# Substitutions in a minibinder against CyaY

The target was the bacterial iron-sulfur cluster assembly protein CyaY.

Target sequence: MDDKRYHEVADAALRRIENMLEDVDAEDVDVERSGDVVTLTFKSGKKAVVNTQRPTRQIWLAANARAWHFDFDEATSRWLDDKGQSVELLSKVAEIVKESSGLDVAVK

Starting binder sequence: SEHLRMLHEFLTNTYFKLSVVHADASDDDPEAKETFLFAARIVAKHAGDPRAVELKEEAERIFAEEPNIKKAAEQVLRAYKRLIDRVRGEQ

Predicted complex (target, then binder):
């Protein structure tokens, strides 16, 4: 995957994460994007961080003392984890939001 | 300077991710330790810079010498921050 294609698909994923949370009150989940990093801050003060990782062509996610690394699957246009491809990025973000805030958010 | 920008970005994004892992880690946390060591290996493999290899070796030594995993992770984060600052200063 070339740099232009990677930037397009990775940026789109970060925008989709922002869109999932666009209607959520910032007091419940504060969403901040700075360049290639999206940070979710919950009422507890805990954070979830999603970032692009250009050298590996991945998106990285960290939350709850855990980390996931996602590869882009061209056939399905999904970001799937590199340990068995059983975890999808947007679904994992929704799960983390549910666990950390009690809110159900739809993958858009 | 393109290499230095890429290296700075790579280290910075890794540092932010590892900071979240550290904040949630316990004193005896084998999964947090493996996350730190895996990230160091990936950075060393892809950065194209010998200082990333040195950082990986430093991380390995820190976890070998400090039995408290949360404290070891904090030391590794400081090593990342020192390298990030050096790379930024070189730009």
């Amino acid at each position: 995957m070339d740099d232009k294609r990677y930037h397009e698909v990775a940026d789109a994923a970060l925008r989709r994460i922002e869109n999932m949370l666009e209607d959520v009150d910032a007091e419940d989940v504060d969403v901040e994007r700075s360049g290639d990093v999206v940070t979710l801050t919950f009422k507890s003060g805990k954070k979830a961080v999603v970032n692009t990782q250009r050298p590996t062509r991945q998106i990285w996610l960290a939350a709850n003392a855990r980390a996931w690394h996602f590869d882009f699957d061209e056939a399905t246009s999904r970001w799937l984890d590199d340990k068995g491809q059983s975890v999808e990025l947007l679904s994992k973000v929704a799960e983390i939001v549910k666990e950390s805030s009690g809110l159900d958010v739809a993958v858009k | 300077s393109e290499h230095l920008r890429m290296l700075h970005e790579f280290l910075t994004n890794t540092y932010f991710k590892l900071s979240v892992v550290h904040a949630d880690a316990s004193d005896d946390d084998p999964e947090a330790k493996e996350t730190f060591l895996f990230a160091a290996r990936i950075v060393a493999k892809h950065a194209g810079d010998p200082r990333a290899v040195e950082l990986k070796e430093e991380a390995e030594r820190i976890f070998a010498e400090e039995p408290n995993i949360k404290k070891a992770a904090e030391q590794v984060l400081r090593a990342y921050k020192r390298l990030i600052d050096r790379v930024r200063g070189e730009q």

All structures and binding effects described here, however plausible, were computed rather than measured.

## T35I/F38E

For the T35I/F38E variant, predicted affinity rose sharply relative to the starting design. On the binder's second helix, T35 had only grazed target A67, whereas the larger, nonpolar isoleucine lay against target R66 and A67. Binder position 38 exchanged contact with target H69 for a salt bridge to target K83. Either substitution could have contributed, and both were carried forward as the baseline, the best design so far.

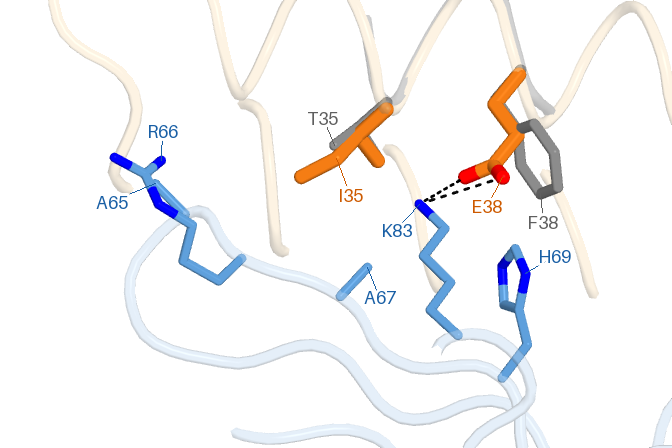
T35I/F38E near target R66, A67, H69 and K83, with old side chains in gray, new ones in orange and target residues in blue. The close-ups each come from a single predicted structure, whose polar contacts are dashed; the text follows the consensus of the predictions, so the two can differ.

## F10Y/I35V

Against the baseline, the F10Y/I35V variant lost heavily on predicted affinity. On the binder's first helix, tyrosine retained the phenylalanine's contacts with target Q53 and P55. The shorter valine reached target A67 but no longer R66, and binder M6 lost touch with target P55. Reduced packing may explain the decline, although the two substitutions were not separated. Neither was kept.

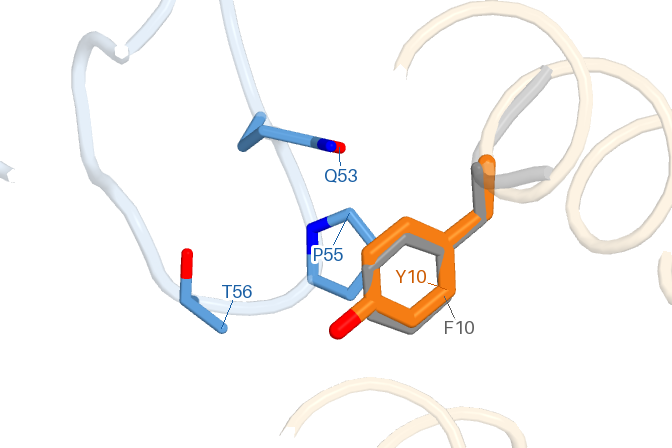
F10Y beside target Q53, P55 and T56.

## I35L

With I35L, modelled binding became much worse. Leucine still touched target R66 and A67, but packing was lost between binder V21 and target A65, and between binder E31 and target R66. A hydrogen bond from binder D24 to the backbone of target A65 returned. Since leucine and isoleucine are isomers, side-chain shape probably mattered here. The baseline kept I35.

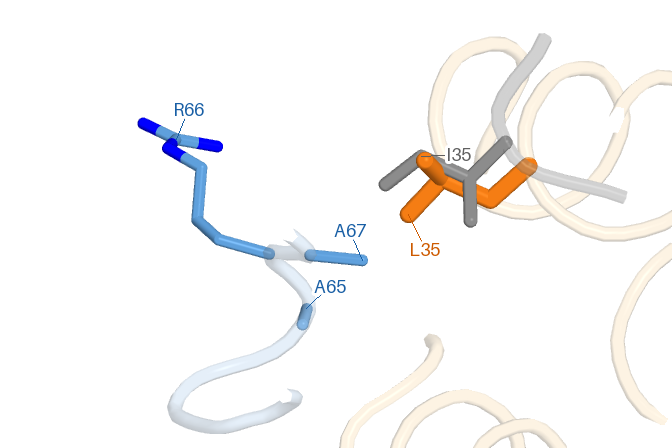
I35L beside target A65, R66 and A67.

## T14I

With T14I installed, the design was predicted to be a far inferior binder. On the first helix, binder T14 had rested against target W60 and hydrogen-bonded to target Q53. Isoleucine, lacking a hydroxyl, kept only the tryptophan contact, possibly leaving a polar part of the interface unsatisfied. Binder M6 and K17 also lost contact with target P55 and A67, respectively. The substitution was dropped.

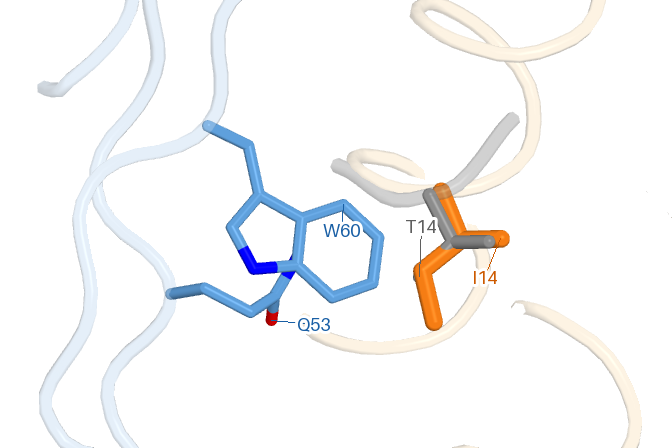
T14I beside target Q53 and W60.

## F16I

For the F16I variant, computed affinity rose relative to the baseline. Binder F16, on the first helix, had scarcely reached target V37, while isoleucine settled against both V37 and V49 on the target's strands. A compact, branched side chain apparently fitted these valines better than a flat ring. F16I joined the baseline.

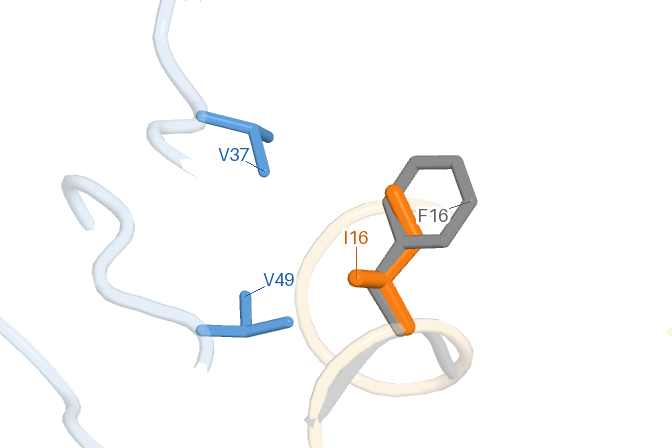
F16I beside target V37 and V49.

## E31D/H46E

Against the baseline, the E31D/H46E variant lost on predicted affinity. Early in the binder's second helix, the shorter aspartate gave up both packing and a salt bridge with target R66, and the bridge from binder D29 to that arginine also disappeared. Farther along the helix, glutamate touched target T56 as histidine had. Depriving the arginine of both acidic partners was a plausible cause, though H46E may have contributed. The baseline stood.

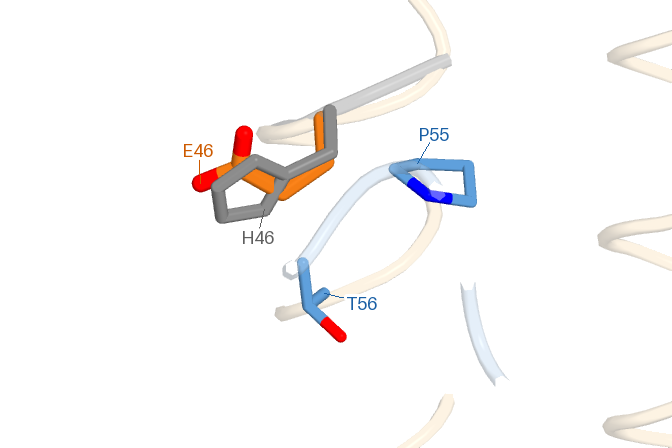
H46E beside target P55 and T56.

## K17L/D24Q

In the case of K17L/D24Q, modelled binding improved. Both positions lie on the binder's first helix. Leucine gave up the lysine's hydrogen bond to target H69 and contact with A67, and lay across target W60, L61 and A62. Glutamine kept the contacts with target N64 and A65, reached target K46 and hydrogen-bonded to the N64 backbone. Binder A39 also met target W60. The gain could reflect removal of a positive charge from a largely nonpolar patch, the glutamine's longer reach, or both. The pair entered the baseline.

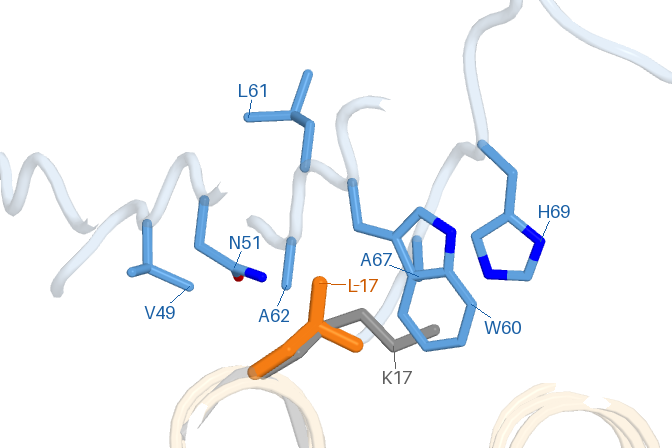
K17L among target W60, L61, A62, A67 and H69.

## E31W

With E31W installed, the design was predicted to be a roughly equivalent binder. Tryptophan made no persistent target contact, so the glutamate's packing and salt bridge with target R66 appeared dispensable, perhaps because binder D29 still paired with the arginine. The baseline retained E31.

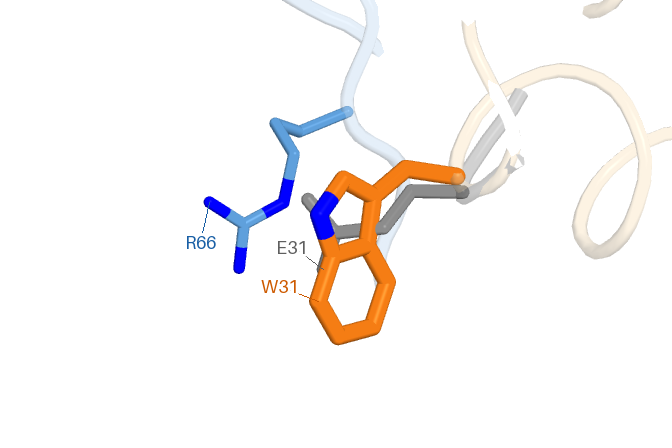
E31W near target R66.

## N13H/L17E

For the N13H/L17E variant, predicted affinity stayed about level. On the binder's first helix, histidine traded the asparagine's hydrogen bond to target D36 for contact with V37, while still engaging target N51 and the T52 backbone. Glutamate lost target L61 but reached A67 and hydrogen-bonded to target H69. Binder E38 and A39 lost packing while I16 regained target V49, so gains and losses may have balanced. Neither substitution was adopted.

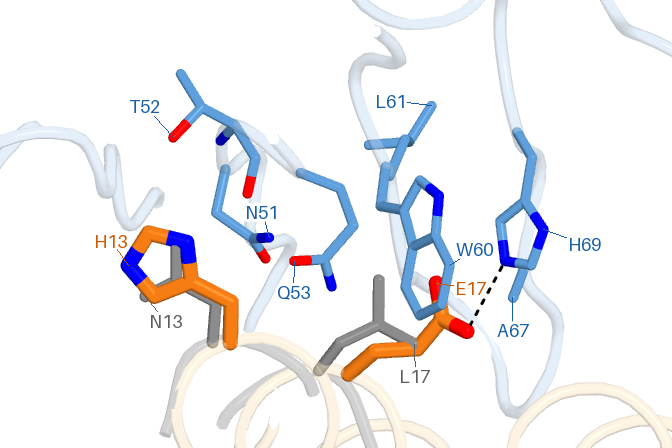
N13H/L17E with target N51, T52, W60, L61, A67 and H69.

## Q24N/I42Y

Against the baseline, the Q24N/I42Y variant lost on computed affinity. The shorter asparagine no longer reached target K46 or bonded to the N64 backbone. On the binder's second helix, tyrosine kept the isoleucine's contact with target W60, added H69 and hydrogen-bonded to target D82. Binder E31 lost its salt bridge to target R66, while binder E9 gained one to target R54. These mixed changes identified no clear cause, and the pair was dropped.

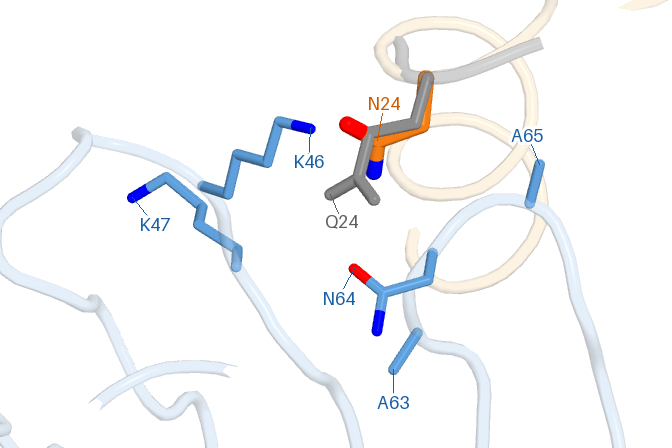
Q24N near target K46, N64 and A65.

## F10L/A39R

With F10L/A39R, predicted binding became much worse. Leucine kept target Q53 and P55 and added a backbone hydrogen bond to Q53, but lacked the ring's reach to target T56. On the binder's second helix, arginine touched target H69 as well as W60, and binder E38 lost its packing there. Binder N13 and Q24 also lost contacts, although E9 gained a salt bridge to target R54. Loss of the ring or crowding by the bulky cation could have been responsible. The baseline was unchanged.

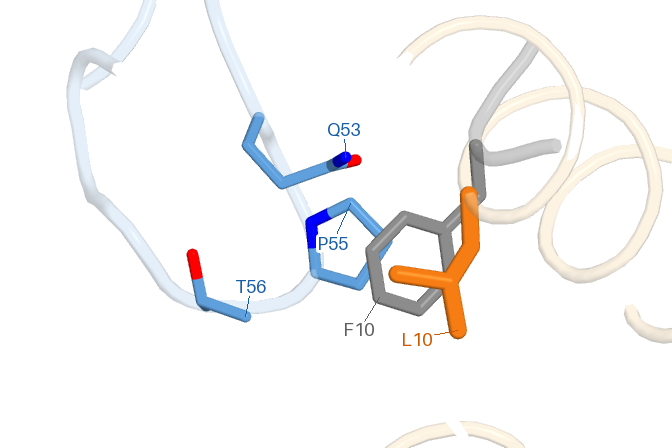
F10L beside target Q53, P55 and T56.

## T14I/L17Q

With T14I/L17Q installed, the design was expected to bind about as well as the baseline. Isoleucine again forfeited the hydrogen bond to target Q53. Glutamine, however, preserved the leucine's packing and added hydrogen bonds to target N51 and the backbones of target V49, W60 and A62. This network may have offset the penalty seen with T14I alone, although the baseline had also changed since then. The pair was not carried forward.

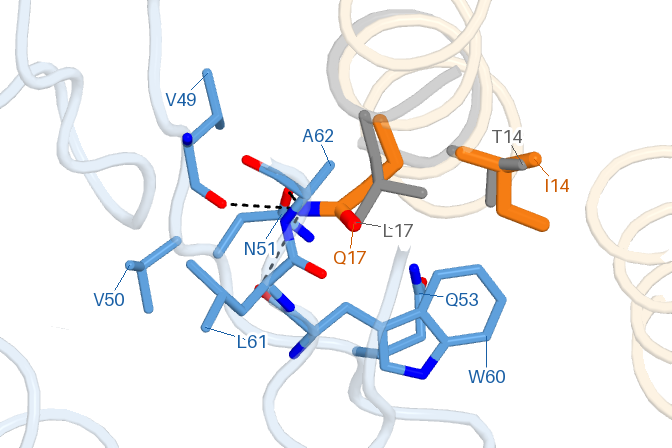
T14I/L17Q with target V49, N51, Q53, W60 and A62.

## E38A

For the E38A variant, modelled affinity stayed roughly level. Alanine lost both the contact with target H69 and the salt bridge to target K83, suggesting that these added little. The earlier gain from T35I/F38E therefore more likely came from the isoleucine or from removing the phenylalanine. The baseline kept E38.

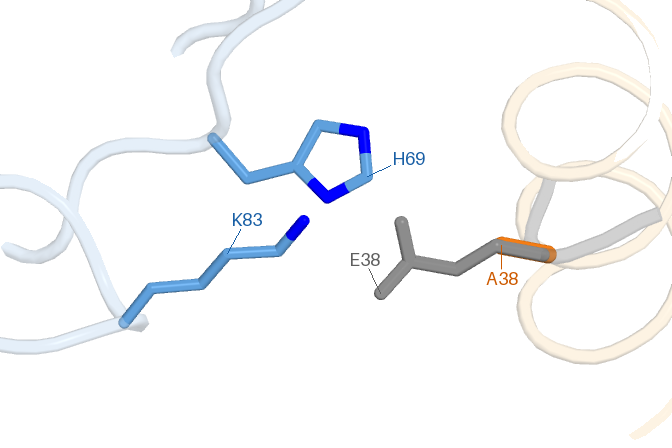
E38A near target H69 and K83.

## Q24D/H46Y

Against the baseline, the Q24D/H46Y variant roughly tied on predicted affinity. Aspartate still touched target K46, N64 and A65, without the glutamine's hydrogen bond. Tyrosine matched the histidine's contacts with target P55 and T56, and binder E9 gained a salt bridge to target R54. Tolerance of aspartate hinted that K17L had supplied more of the K17L/D24Q gain. The baseline stood.

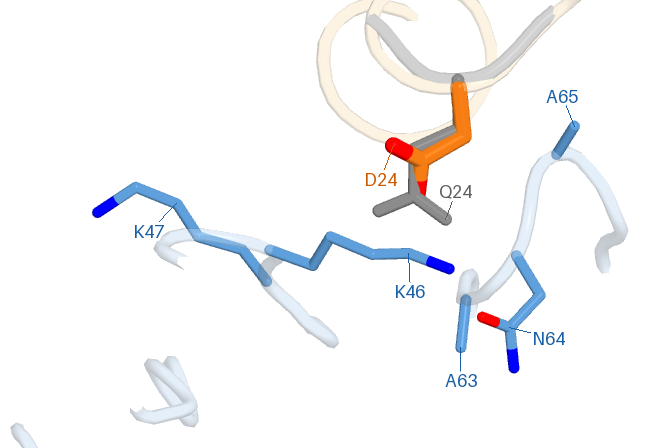
Q24D near target K46, N64 and A65.

## N13H/D29L

As for N13H/D29L, computed binding stayed about where it was. Histidine lost the bond to target D36 but added contact with V37 and hydrogen bonds to target N51 and T52. In the binder's loop, leucine gave up the salt bridge to target R66 and only brushed A65. Binder E31 still paired with that arginine, consistent with one acidic partner being enough. Neither substitution was kept.

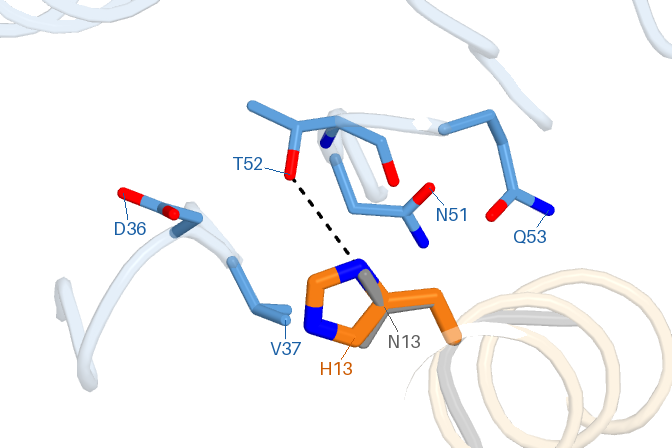
N13H among target D36, V37, N51 and T52.

## N13R/E31L

With N13R/E31L installed, the design was predicted to be a comparable binder. Arginine lost target N51 but turned the hydrogen bond with target D36 into a salt bridge, and binder E9 no longer sat close to that like-charged aspartate. Leucine lay against target R66 without the glutamate's charge pairing. The effects may have been small or may have cancelled, and the baseline was retained.

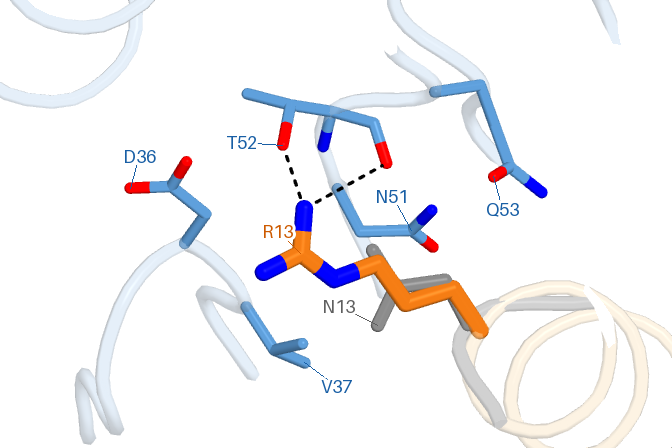
N13R among target D36, N51 and T52.

## N13R/Q24D

For the N13R/Q24D variant, predicted affinity remained near the baseline. Arginine again paired with target D36, and the close approach of binder E9 to that residue was again relieved. Aspartate kept the glutamine's packing but not its bond to the backbone of target N64. The new salt bridge thus brought no evident net benefit in either combination, and the pair was not adopted.

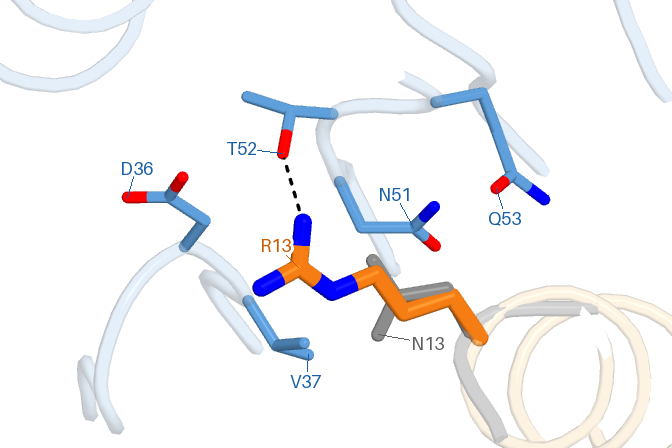
N13R near target D36, V37 and T52.

## F10Y/H46T

Against the baseline, the F10Y/H46T variant approximately tied on modelled affinity. Tyrosine kept target Q53 and P55 but lost T56, while threonine kept target T56 but lost P55. Binder N13 gained a hydrogen bond to target T52, and binder T14 lost contact with target W60. Tolerance of tyrosine here pointed to I35V as the likelier liability in F10Y/I35V. The baseline did not change.

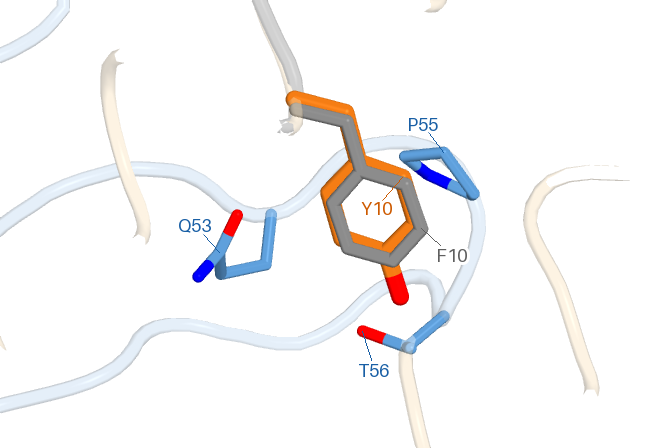
F10Y near target Q53, P55 and T56.

## F16I/K17L/D24Q/T35I/F38E

The best design overall combined these five substitutions. It had a confidently modelled interface and was predicted to bind far better than the start.

Final binder sequence: SEHLRMLHEFLTNTYILLSVVHAQASDDDPEAKEIFLEAARIVAKHAGDPRAVELKEEAERIFAEEPNIKKAAEQVLRAYKRLIDRVRGEQ

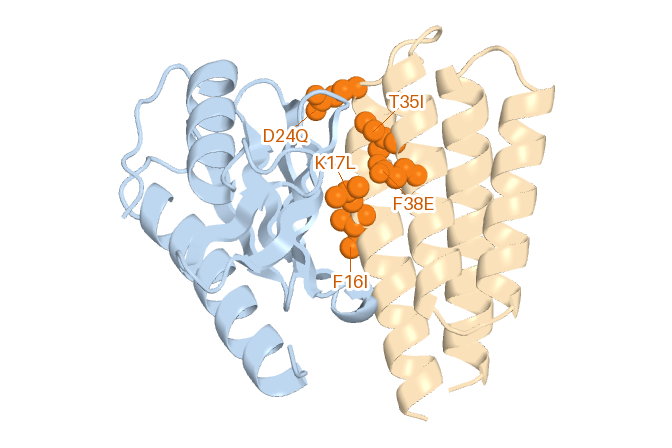
The final complex, with the target in pale blue, the binder in pale orange and side chains that differ from the start as orange spheres.

The predictions favored closely fitting nonpolar side chains: isoleucine at binder position 16 against target V37, and isoleucine at binder position 35 against target R66 and A67. Over target W60 and A62, leucine served at binder position 17, although glutamate and glutamine were tolerated in combinations, so avoiding lysine may matter most. The models also favored an aromatic ring at binder position 10 beside target P55, and threonine at binder position 14 to hydrogen-bond with target Q53.

Charged and polar contacts elsewhere were more flexible. Target R66 appeared to need only one salt bridge, from binder position 29 or 31, and binder positions 13, 24, 38 and 46 each accepted alternatives. The clearest substitutions to avoid, by these predictions, were I35L and, without compensating polar contacts, T14I. I35V, E31D/H46E, Q24N/I42Y and F10L/A39R were also disfavored, though only on the evidence of paired substitutions.